# Reading an antibody interface on a peptidylprolyl isomerase

The surface this antibody Fv covers on its target, a eukaryotic peptidylprolyl isomerase, consists largely of loops, with several strand residues and a little helix. It mixes aromatic and aliphatic side chains with charged ones.

Target sequence: MGVQREILRMGNGKDHPKPGDPVELNYTGYLYDESNPDHHKGKEFDSSKRQGPLKATIGTGDVIRGWDEGVPQMTLGEKAILTMSGDYAYGEKGFPGLIPPNASLVFEVELLKIRNQCI

Starting design: VH: EVQLVESGAEVKKPGSSVKVSCKASGDNFYRSMFSWVRQAPGQGLEWMGGIILAYDLLNYAQKFQGRVTITADESTSTAYMELSSLRSEDTAVYYCARKPLSLSRDALSIFSMDVWGQGTTVTVSS VL: QSALTQPASVSGSLGQSVTISCTGSSSNIGYYDGVSWYQQHPGKAPNLMIYDSTRQSGVSNRFSGSKSGNTASLTISGLQAEDEADYYCSSVTSDGIVVFGGGTKLTVL

In silico complex, binder last:
């Protein structure tokens, strides 16, 4: 049912990424697991932990739809859970060999930088 | 610039095994797909399998299932392919190839191979 | 037998255009985007030229890729002598397995 945001740690409450903005993010991505009480985090499939923050452009279709619509809701410095249905992730095609068709995903995301602004 | 340097040519007897190494320079070893592709003399390309450490993903083409083992060692930035029970038909050039991950909508791009090793000639003869 | 079918050879004269086809099925090319095209000169490793319709860095705009239904196409315009090479397409299956076409030898006349 789209992308749902749950705040884990508040950001500055005022600065949001706009379409076309470069951002820097920490993230960990999980398959959705309805049975896991820890935000439905299933198997981890990707993370920024080893390589450092991801640099991406938001709102332009360069990332999955759940990020394009979820990250602009966040404010600078915020850490949130973004839970998304399959059509906001990799859709009916999935990621062959890794993410099943129509799989829902859970991301823990921390918004570190918008353009040249950081906390 | 990323470069892939493979180990040297091998001459092997039927029934033995060969292990080819592929040392990667540059960033993104952990978050890259490393593929092994072979080419017998005068023949086309055959994908053997691939590995992504970050996703704990390891896929083998059905033709090689049971004979091929693909591994990677992040500490040395080296991918390996071992092919067992060698036959004369396994005489080929063995390439390693790479594609770094991205978090784009186009997940399928990981299945292309943008950097290639120089190839390792493996000759299987009695 | 290759899961992707390419003509064994094509030819064209200097300055002309040629198109190399790559036909799969509804379980690969017809379903998944992201067909890749590789150029291989004799004795060299393959070189990725096109992913889907996107040219890789350093690849001439004379090379273009397209897809319709179960068939992908590589078009090379303004043929030059150095375009003479083998060309391979590739696609992915639902199991995350890469499949190549059988290859096409391009001869520049």
């Amino acid at each position: 049912m789209g992308v749902q945001r749950e705040i884990l740690r508040m950001g500055n409450g005022k600065d949001h990424p706009k379409p076309g903005d470069p951002v820097e993010l920490n993230y960990t991505g999980y398959l959705y697991d309805e049975s896991n009480p820890d935000h439905h985090k299933g198997k981890e499939f990707d993370s920024s932990k080893r390589q450092g923050p991801l640099k991406a452009t938001i709102g332009t279709g360069d990332v999955i739809r759940g990020w394009d619509e979820g990250v602009p809701q966040m404010t600078l410095g915020e850490k949130a859970i973004l839970t998304m249905s399959g059509d906001y992730a990799y859709g009916e095609k999935g990621f062959p060999g890794l993410i099943p068709p129509n799989a829902s995903l859970v991301f823990e995301v921390e918004l570190l930088k918008i353009r040249n602004q950081c906390i | 610039e990323v470069q892939l340097v493979e180990s040297g040519a091998e001459v092997k007897k039927p029934g033995s095994s060969v292990k080819v190494s592929c040392k990667a320079s540059g960033d993104n070893f952990y978050r890259s797909m490393f593929s092994w592709v072979r080419q017998a003399p005068g023949q086309g390309l055959e994908w053997m399998g691939g590995i992504i450490l970050a996703y704990d993903l390891l896929n083998y083409a059905q033709k090689f299932q049971g004979r091929v083992t693909i591994t990677a060692d992040e500490s040395t930035s080296t991918a390996y392919m071992e092919l067992s029970s060698l036959r004369s038909e396994d005489t080929a050039v063995y390439y390693c190839a790479r594609k770094p991950l991205s978090l784009s909508r186009d997940a399928l791009s990981i299945f292309s191979m943008d950097v290639w090793g120089q190839g390792t000639t493996v000759t299987v003869s009695s | 037998q290759s899961a992707l079918t390419q003509p064994a050879s094509v030819s064209g004269s200097l300055g002309q255009s040629v198109t190399i086809s790559c036909t799969g099925s509804s379980s690969n090319i017809g379903y998944y985007d992201g067909v890749s095209w590789y150029q291989q000169h004799p004795g060299k490793a393959p070189n990725l030229m096109i992913y889907d319709s996107t040219r890789q860095s350093g690849v001439s705009n004379r090379f273009s890729g397209s897809k319709s239904g179960n068939t992908a196409s590589l078009t090379i315009s303004g043929l030059q002598a150095e375009d003479e090479a083998d060309y391979y397409c590739s696609s992915v299956t639902s199991d995350g397995i890469v499949v190549f076409g059988g290859g096409t030898k391009l001869t520049v006349l």

All structures and binding effects here are computed, presumably fair guesses but not measurements. Binder residues carry H: for the heavy chain or L: for the light chain, and unprefixed residues belong to the target. Numbering is sequential along each chain. Each variant is made from and compared with the running best, initially the starting design.

## 1. L:Asp95Ser

In CDR-L3, L:Asp95 only grazes target Pro96 and Gly97. What happens without its charge?

Prediction: The modelled interaction is about the same. Serine brushes Gly97, suggesting that the charge contributes little at this edge. The mutation is not kept.

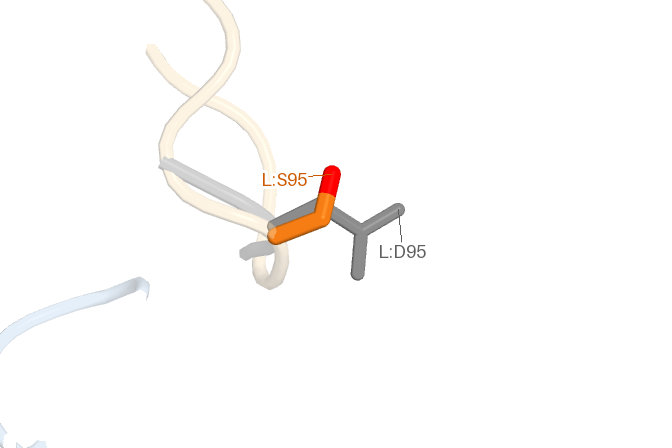
L:Asp95Ser is shown with the old side chain gray and the new one orange; target residues, blue in other close-ups, are too distant to appear. In every panel, a dashed line is a polar contact in that particular model; some don't hold up in repeat predictions, and the text doesn't count them.

## 2. H:Arg31Asn

H:Arg31 in CDR-H1 forms a salt bridge with Asp46, hydrogen-bonds to Tyr27 and rests against Gln51. How does asparagine compare?

Prediction: This variant is predicted to bind worse. Asparagine hydrogen-bonds to Asp46 and still meets Gln51, but probably cannot make up for the lost charge pairing and Tyr27 bond. Arginine stays.

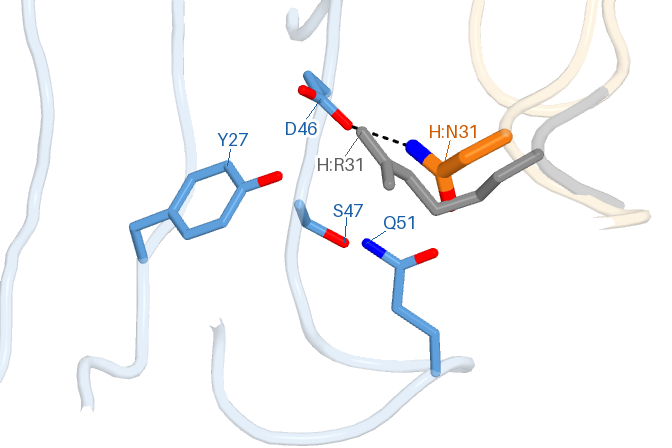
H:Arg31Asn is shown with target Tyr27, Asp46 and Gln51.

## 3. H:Ser104Asp

H:Ser104 in CDR-H3 lightly contacts Asp62, Val63, Ile64 and Tyr90. What does an acid do here?

Prediction: Expected binding hardly changes. Aspartate makes the same faint contacts, so its charge apparently matters little. Serine stays.

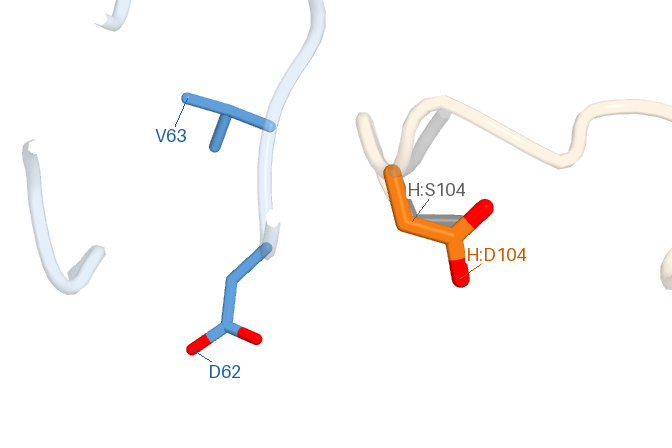
H:Ser104Asp appears beside target Asp62 and Val63.

## 4. H:Leu103Tyr

H:Leu103 in CDR-H3 lies against Leu54 and Trp67. What follows when it becomes tyrosine?

Prediction: The modelled interaction gets much stronger, making this the running best. Tyrosine contacts Tyr27 and Leu54, hydrogen-bonds to Tyr27 and pairs its backbone with that of Ile64. A ring with a polar tip seems to suit this mostly hydrophobic site, outweighing hydrogen bonds lost by H:Tyr55 and H:Arg105.

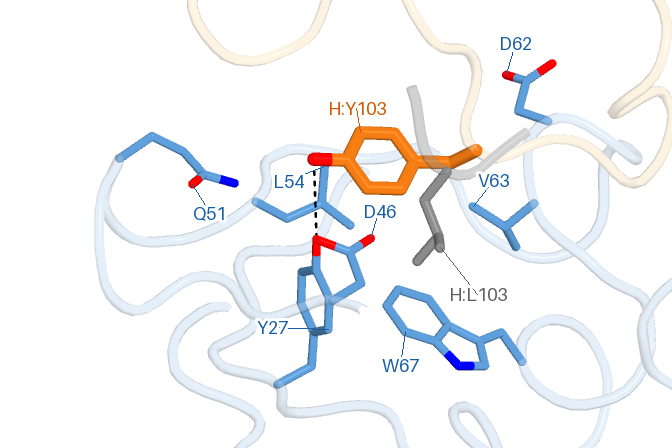
H:Leu103Tyr is shown among target Tyr27, Leu54, Val63 and Trp67.

## 5. H:Ala107Val

H:Ala107 in CDR-H3 sits against Tyr90 and Phe95. How does a larger, branched side chain fare?

Prediction: It is predicted to bind far worse and is dropped. Valine touches the same rings, but hydrogen bonds from H:Tyr103 to Tyr27, H:Ser104 to Asp62 and L:Tyr31 to Glu92 disappear, while H:Tyr103 gains contacts with Asp46 and Trp67. The extra bulk may displace a closely fitted loop.

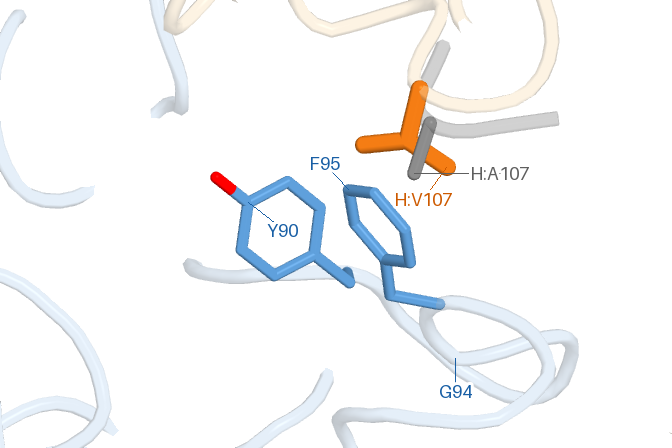
H:Ala107Val appears with target Tyr90, Gly94 and Phe95.

## 6. H:Tyr103Phe

H:Tyr103 contacts Leu54, Ile64 and its hydrogen-bond partner Tyr27. What is the effect of removing its hydroxyl?

Prediction: The modelled interaction gets weaker, so tyrosine stays. Phenylalanine keeps the packing and the Ile64 backbone bond, and adds Val63 and Trp67. However, the Tyr27 hydrogen bond goes, as does the backbone bond between H:Ser104 and Asp62. The hydroxyl likely helps position the loop.

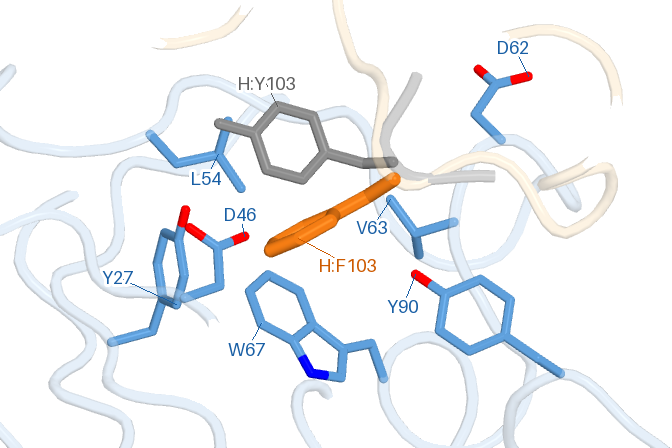
H:Tyr103Phe is shown with target Tyr27, Leu54, Val63 and Trp67.

## 7. L:Gly96Phe

L:Gly96 in CDR-L3 skims target Pro96 and Gly97. What does adding a ring do?

Prediction: Predicted binding is far worse, and glycine stays. Phenylalanine meets Pro96, but distant contacts rearrange: despite some new hydrogen bonds, H:Arg31 loses its salt bridge and H:Tyr103 its Tyr27 bond. Accommodating the ring probably shifts the whole binder.

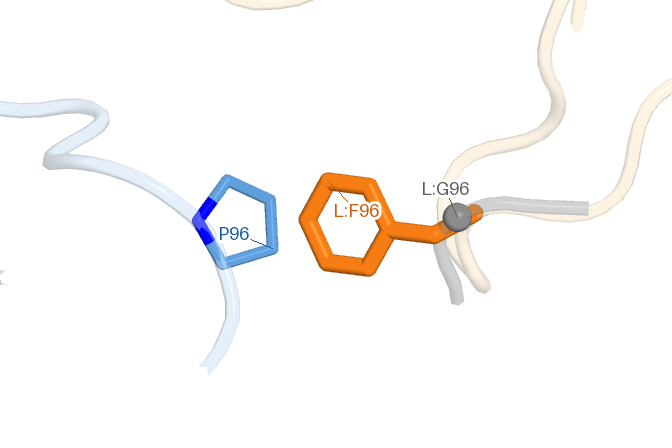
L:Gly96Phe is shown by target Pro96, with the old binder laid onto the new pose.

## 8. H:Phe34Tyr and L:Tyr31Arg

H:Phe34 in CDR-H1 has no lasting target contact, while L:Tyr31 in CDR-L1 hydrogen-bonds to the Glu92 backbone. How do the two mutations fare together?

Prediction: The variant is predicted to bind better and becomes the running best. H:Tyr34 still lacks a partner, and L:Arg31 merely brushes Pro101. Elsewhere, H:Asn28 gains a hydrogen bond to Gln51 and H:Arg31 loses its bond to Tyr27. These contacts do not clearly explain the gain, and neither mutation can be credited alone.

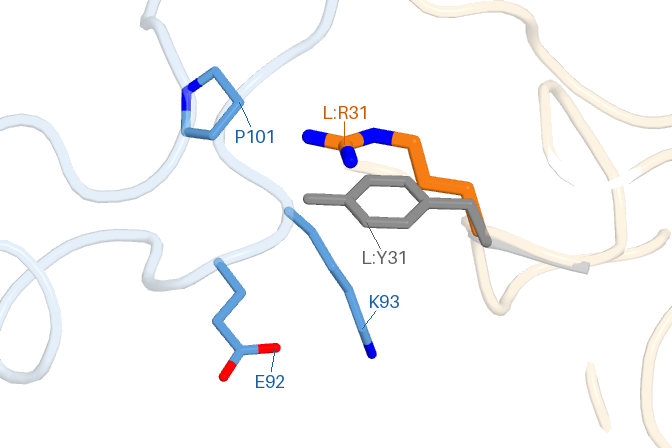
L:Tyr31Arg appears with target Glu92, Lys93 and Pro101.

## 9. H:Phe111Val and L:Asp95Glu

H:Phe111 in CDR-H3 presses against Phe95 and Pro96, while L:Asp95 grazes Pro96 and Gly97. What if the first shrinks and the second lengthens?

Prediction: The modelled interaction weakens, and neither mutation is kept. Valine makes no stable contact, and glutamate remains peripheral. Lost aromatic packing is the likelier cause, though this variant does not isolate it.

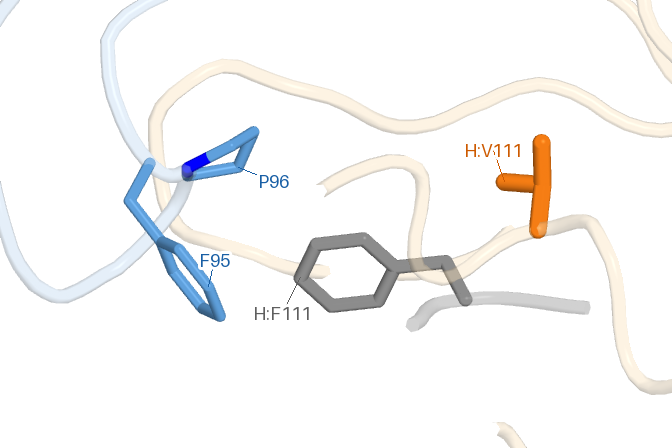
H:Phe111Val is shown beside target Phe95 and Pro96.

## 10. L:Asp95Ser

L:Asp95 still just reaches Pro96 and Gly97. How does serine behave in the current running best?

Prediction: Modelled binding is again essentially unchanged. Serine only skims Gly97, consistent with a marginal position. Aspartate stays.

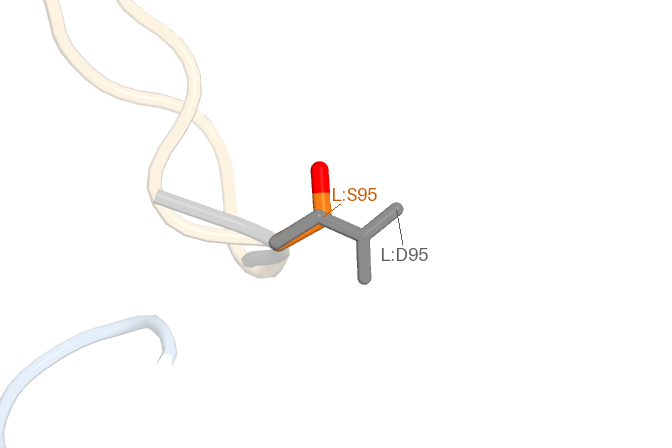
L:Asp95Ser is shown with no target residue near enough to draw.

## 11. H:Asn28Asp

H:Asn28 in CDR-H1 hydrogen-bonds to Gln51. What comes of exchanging its amide for a carboxylate?

Prediction: The modelled interaction gets much weaker, so asparagine stays. Aspartate loses the bond and scarcely meets Gln51, while H:Phe111 loses contact with Pro96. The position may need a hydrogen-bond donor or tolerate negative charge poorly.

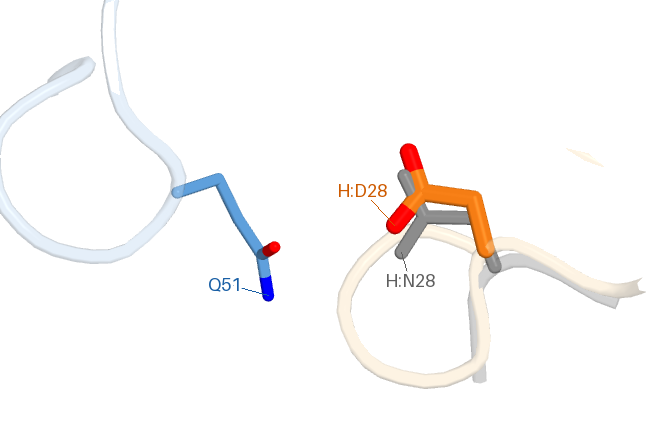
H:Asn28Asp appears next to target Gln51.

## 12. H:Tyr103Asn

H:Tyr103 lies against Tyr27 and Leu54 and hydrogen-bonds to Tyr27 and the Ile64 backbone. How does a small polar residue compare?

Prediction: It is predicted to bind worse and is set aside. Asparagine makes only faint contacts with Leu54, Asp62, Val63 and Ile64. Polarity without the ring's reach and bulk appears insufficient.

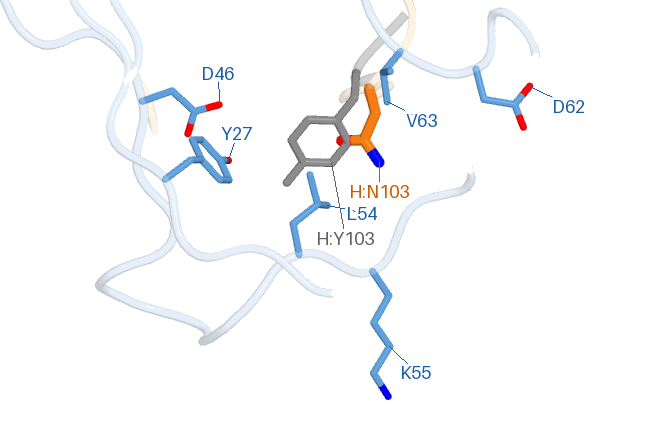
H:Tyr103Asn is shown among target Tyr27, Leu54, Asp62 and Val63.

## 13. H:Ser104Tyr and H:Arg105His

H:Ser104 shares a backbone hydrogen bond with Asp62, and H:Arg105 bonds to the Asp87 backbone. What happens when both become aromatic?

Prediction: A much weaker modelled interaction results, and both mutations are dropped. Tyrosine rests on Gly61 and Asp62 without the backbone bond, histidine finds no consistent partner, and H:Tyr103 loses its packing against Tyr27. Together they probably unseat this stretch of CDR-H3.

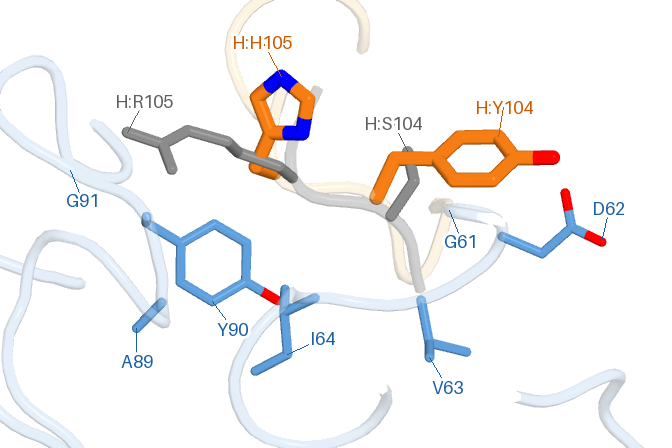
H:Ser104Tyr and H:Arg105His appear with target Gly61, Asp62, Ile64 and Tyr90.

## 14. H:Arg31Ser and L:Asp33Leu

H:Arg31 forms a salt bridge with Asp46, and L:Asp33 in CDR-L1 forms another while lying against Lys93. What does making both neutral do?

Prediction: The pair is predicted to bind far worse and is not kept. Serine just grazes Gln51, as leucine does Lys93, and H:Asn28 and L:Tyr32 also lose contacts. Removing both salt bridges likely outweighs new contacts by H:Tyr55 and H:Leu57, though each mutation's share is unknown.

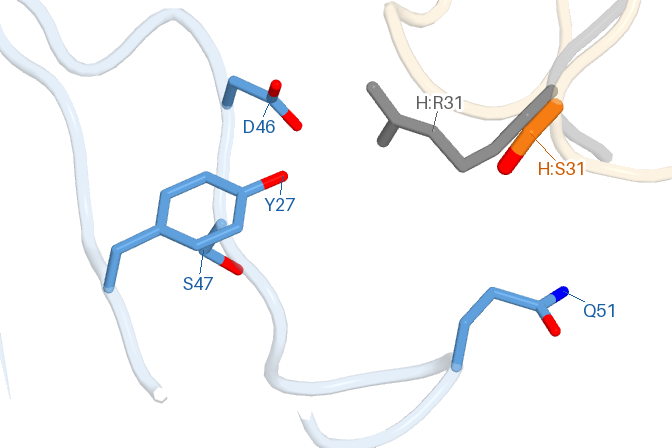
H:Arg31Ser is shown with target Tyr27, Asp46 and Gln51.

## 15. H:Arg31Asn

H:Arg31 now pairs with Asp46 without bonding to Tyr27. How does asparagine fare in this setting?

Prediction: The modelled interaction becomes far weaker, and arginine stays. Asparagine leans on Gln51 with no bond to Asp46, and H:Asn28 loses its hydrogen bond. Every substitution tried here is consistent with a need for a long, positive side chain.

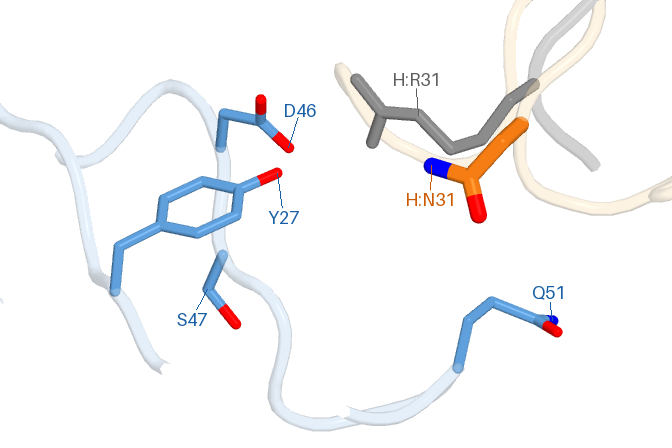
H:Arg31Asn appears near target Asp46, Ser47 and Gln51.

## 16. H:Ile110Ala

H:Ile110 in CDR-H3 rests against Phe95. What follows from trimming it to a methyl group?

Prediction: The variant is predicted to bind better and becomes the running best. Alanine still touches Phe95, while in CDR-H2, H:Ile52 now reaches Phe95 and H:Leu57 reaches Gly97. Less bulk may let this target loop settle against the binder.

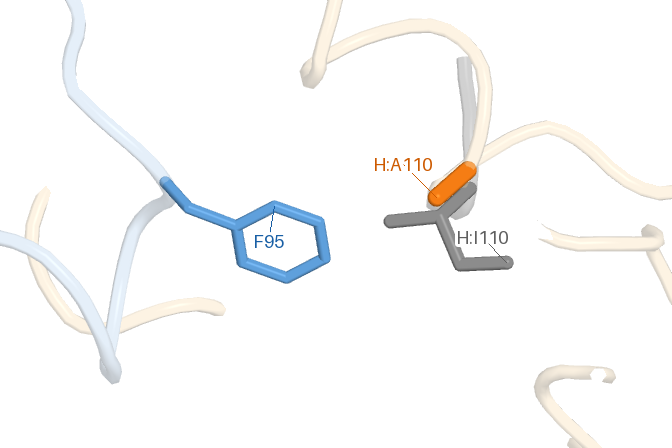
H:Ile110Ala is shown beside target Phe95.

## What this target wants from a binder

The overall best carries H:Phe34Tyr, H:Leu103Tyr, H:Ile110Ala and L:Tyr31Arg, and is predicted to bind far better than the start.

Final design: VH: EVQLVESGAEVKKPGSSVKVSCKASGDNFYRSMYSWVRQAPGQGLEWMGGIILAYDLLNYAQKFQGRVTITADESTSTAYMELSSLRSEDTAVYYCARKPLSYSRDALSAFSMDVWGQGTTVTVSS VL: QSALTQPASVSGSLGQSVTISCTGSSSNIGRYDGVSWYQQHPGKAPNLMIYDSTRQSGVSNRFSGSKSGNTASLTISGLQAEDEADYYCSSVTSDGIVVFGGGTKLTVL

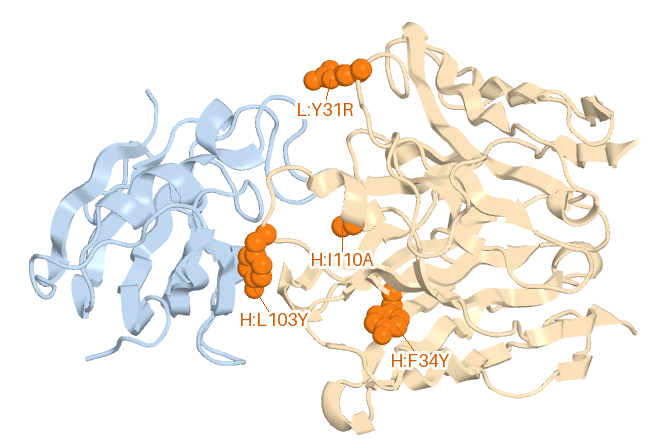
The final complex shows the target in pale blue, the binder in pale orange and the side chains that differ from the start as orange spheres.

The predictions favor tyrosine at H:103, supplying both a ring and a hydroxyl near target Tyr27 and Leu54. Around Phe95 and Pro96, they favor small residues at H:107, H:110 and L:96, probably alongside an aromatic ring at H:111.

The preferred polar contacts are arginine at H:31 for Asp46, asparagine at H:28 for Gln51 and, less certainly, aspartate at L:33 for Lys93. H:Tyr34 and L:Arg31 are supported only as a pair. H:Tyr55 against Phe95 and H:Glu74 against Arg50 also belong to the modelled interface, but no variant tests them.

Serine at L:95 and aspartate at H:104 appear tolerated. The predictions argue against enlarging the small residues, removing salt bridges, placing an acid at H:28 or putting rings at H:104 and H:105 together.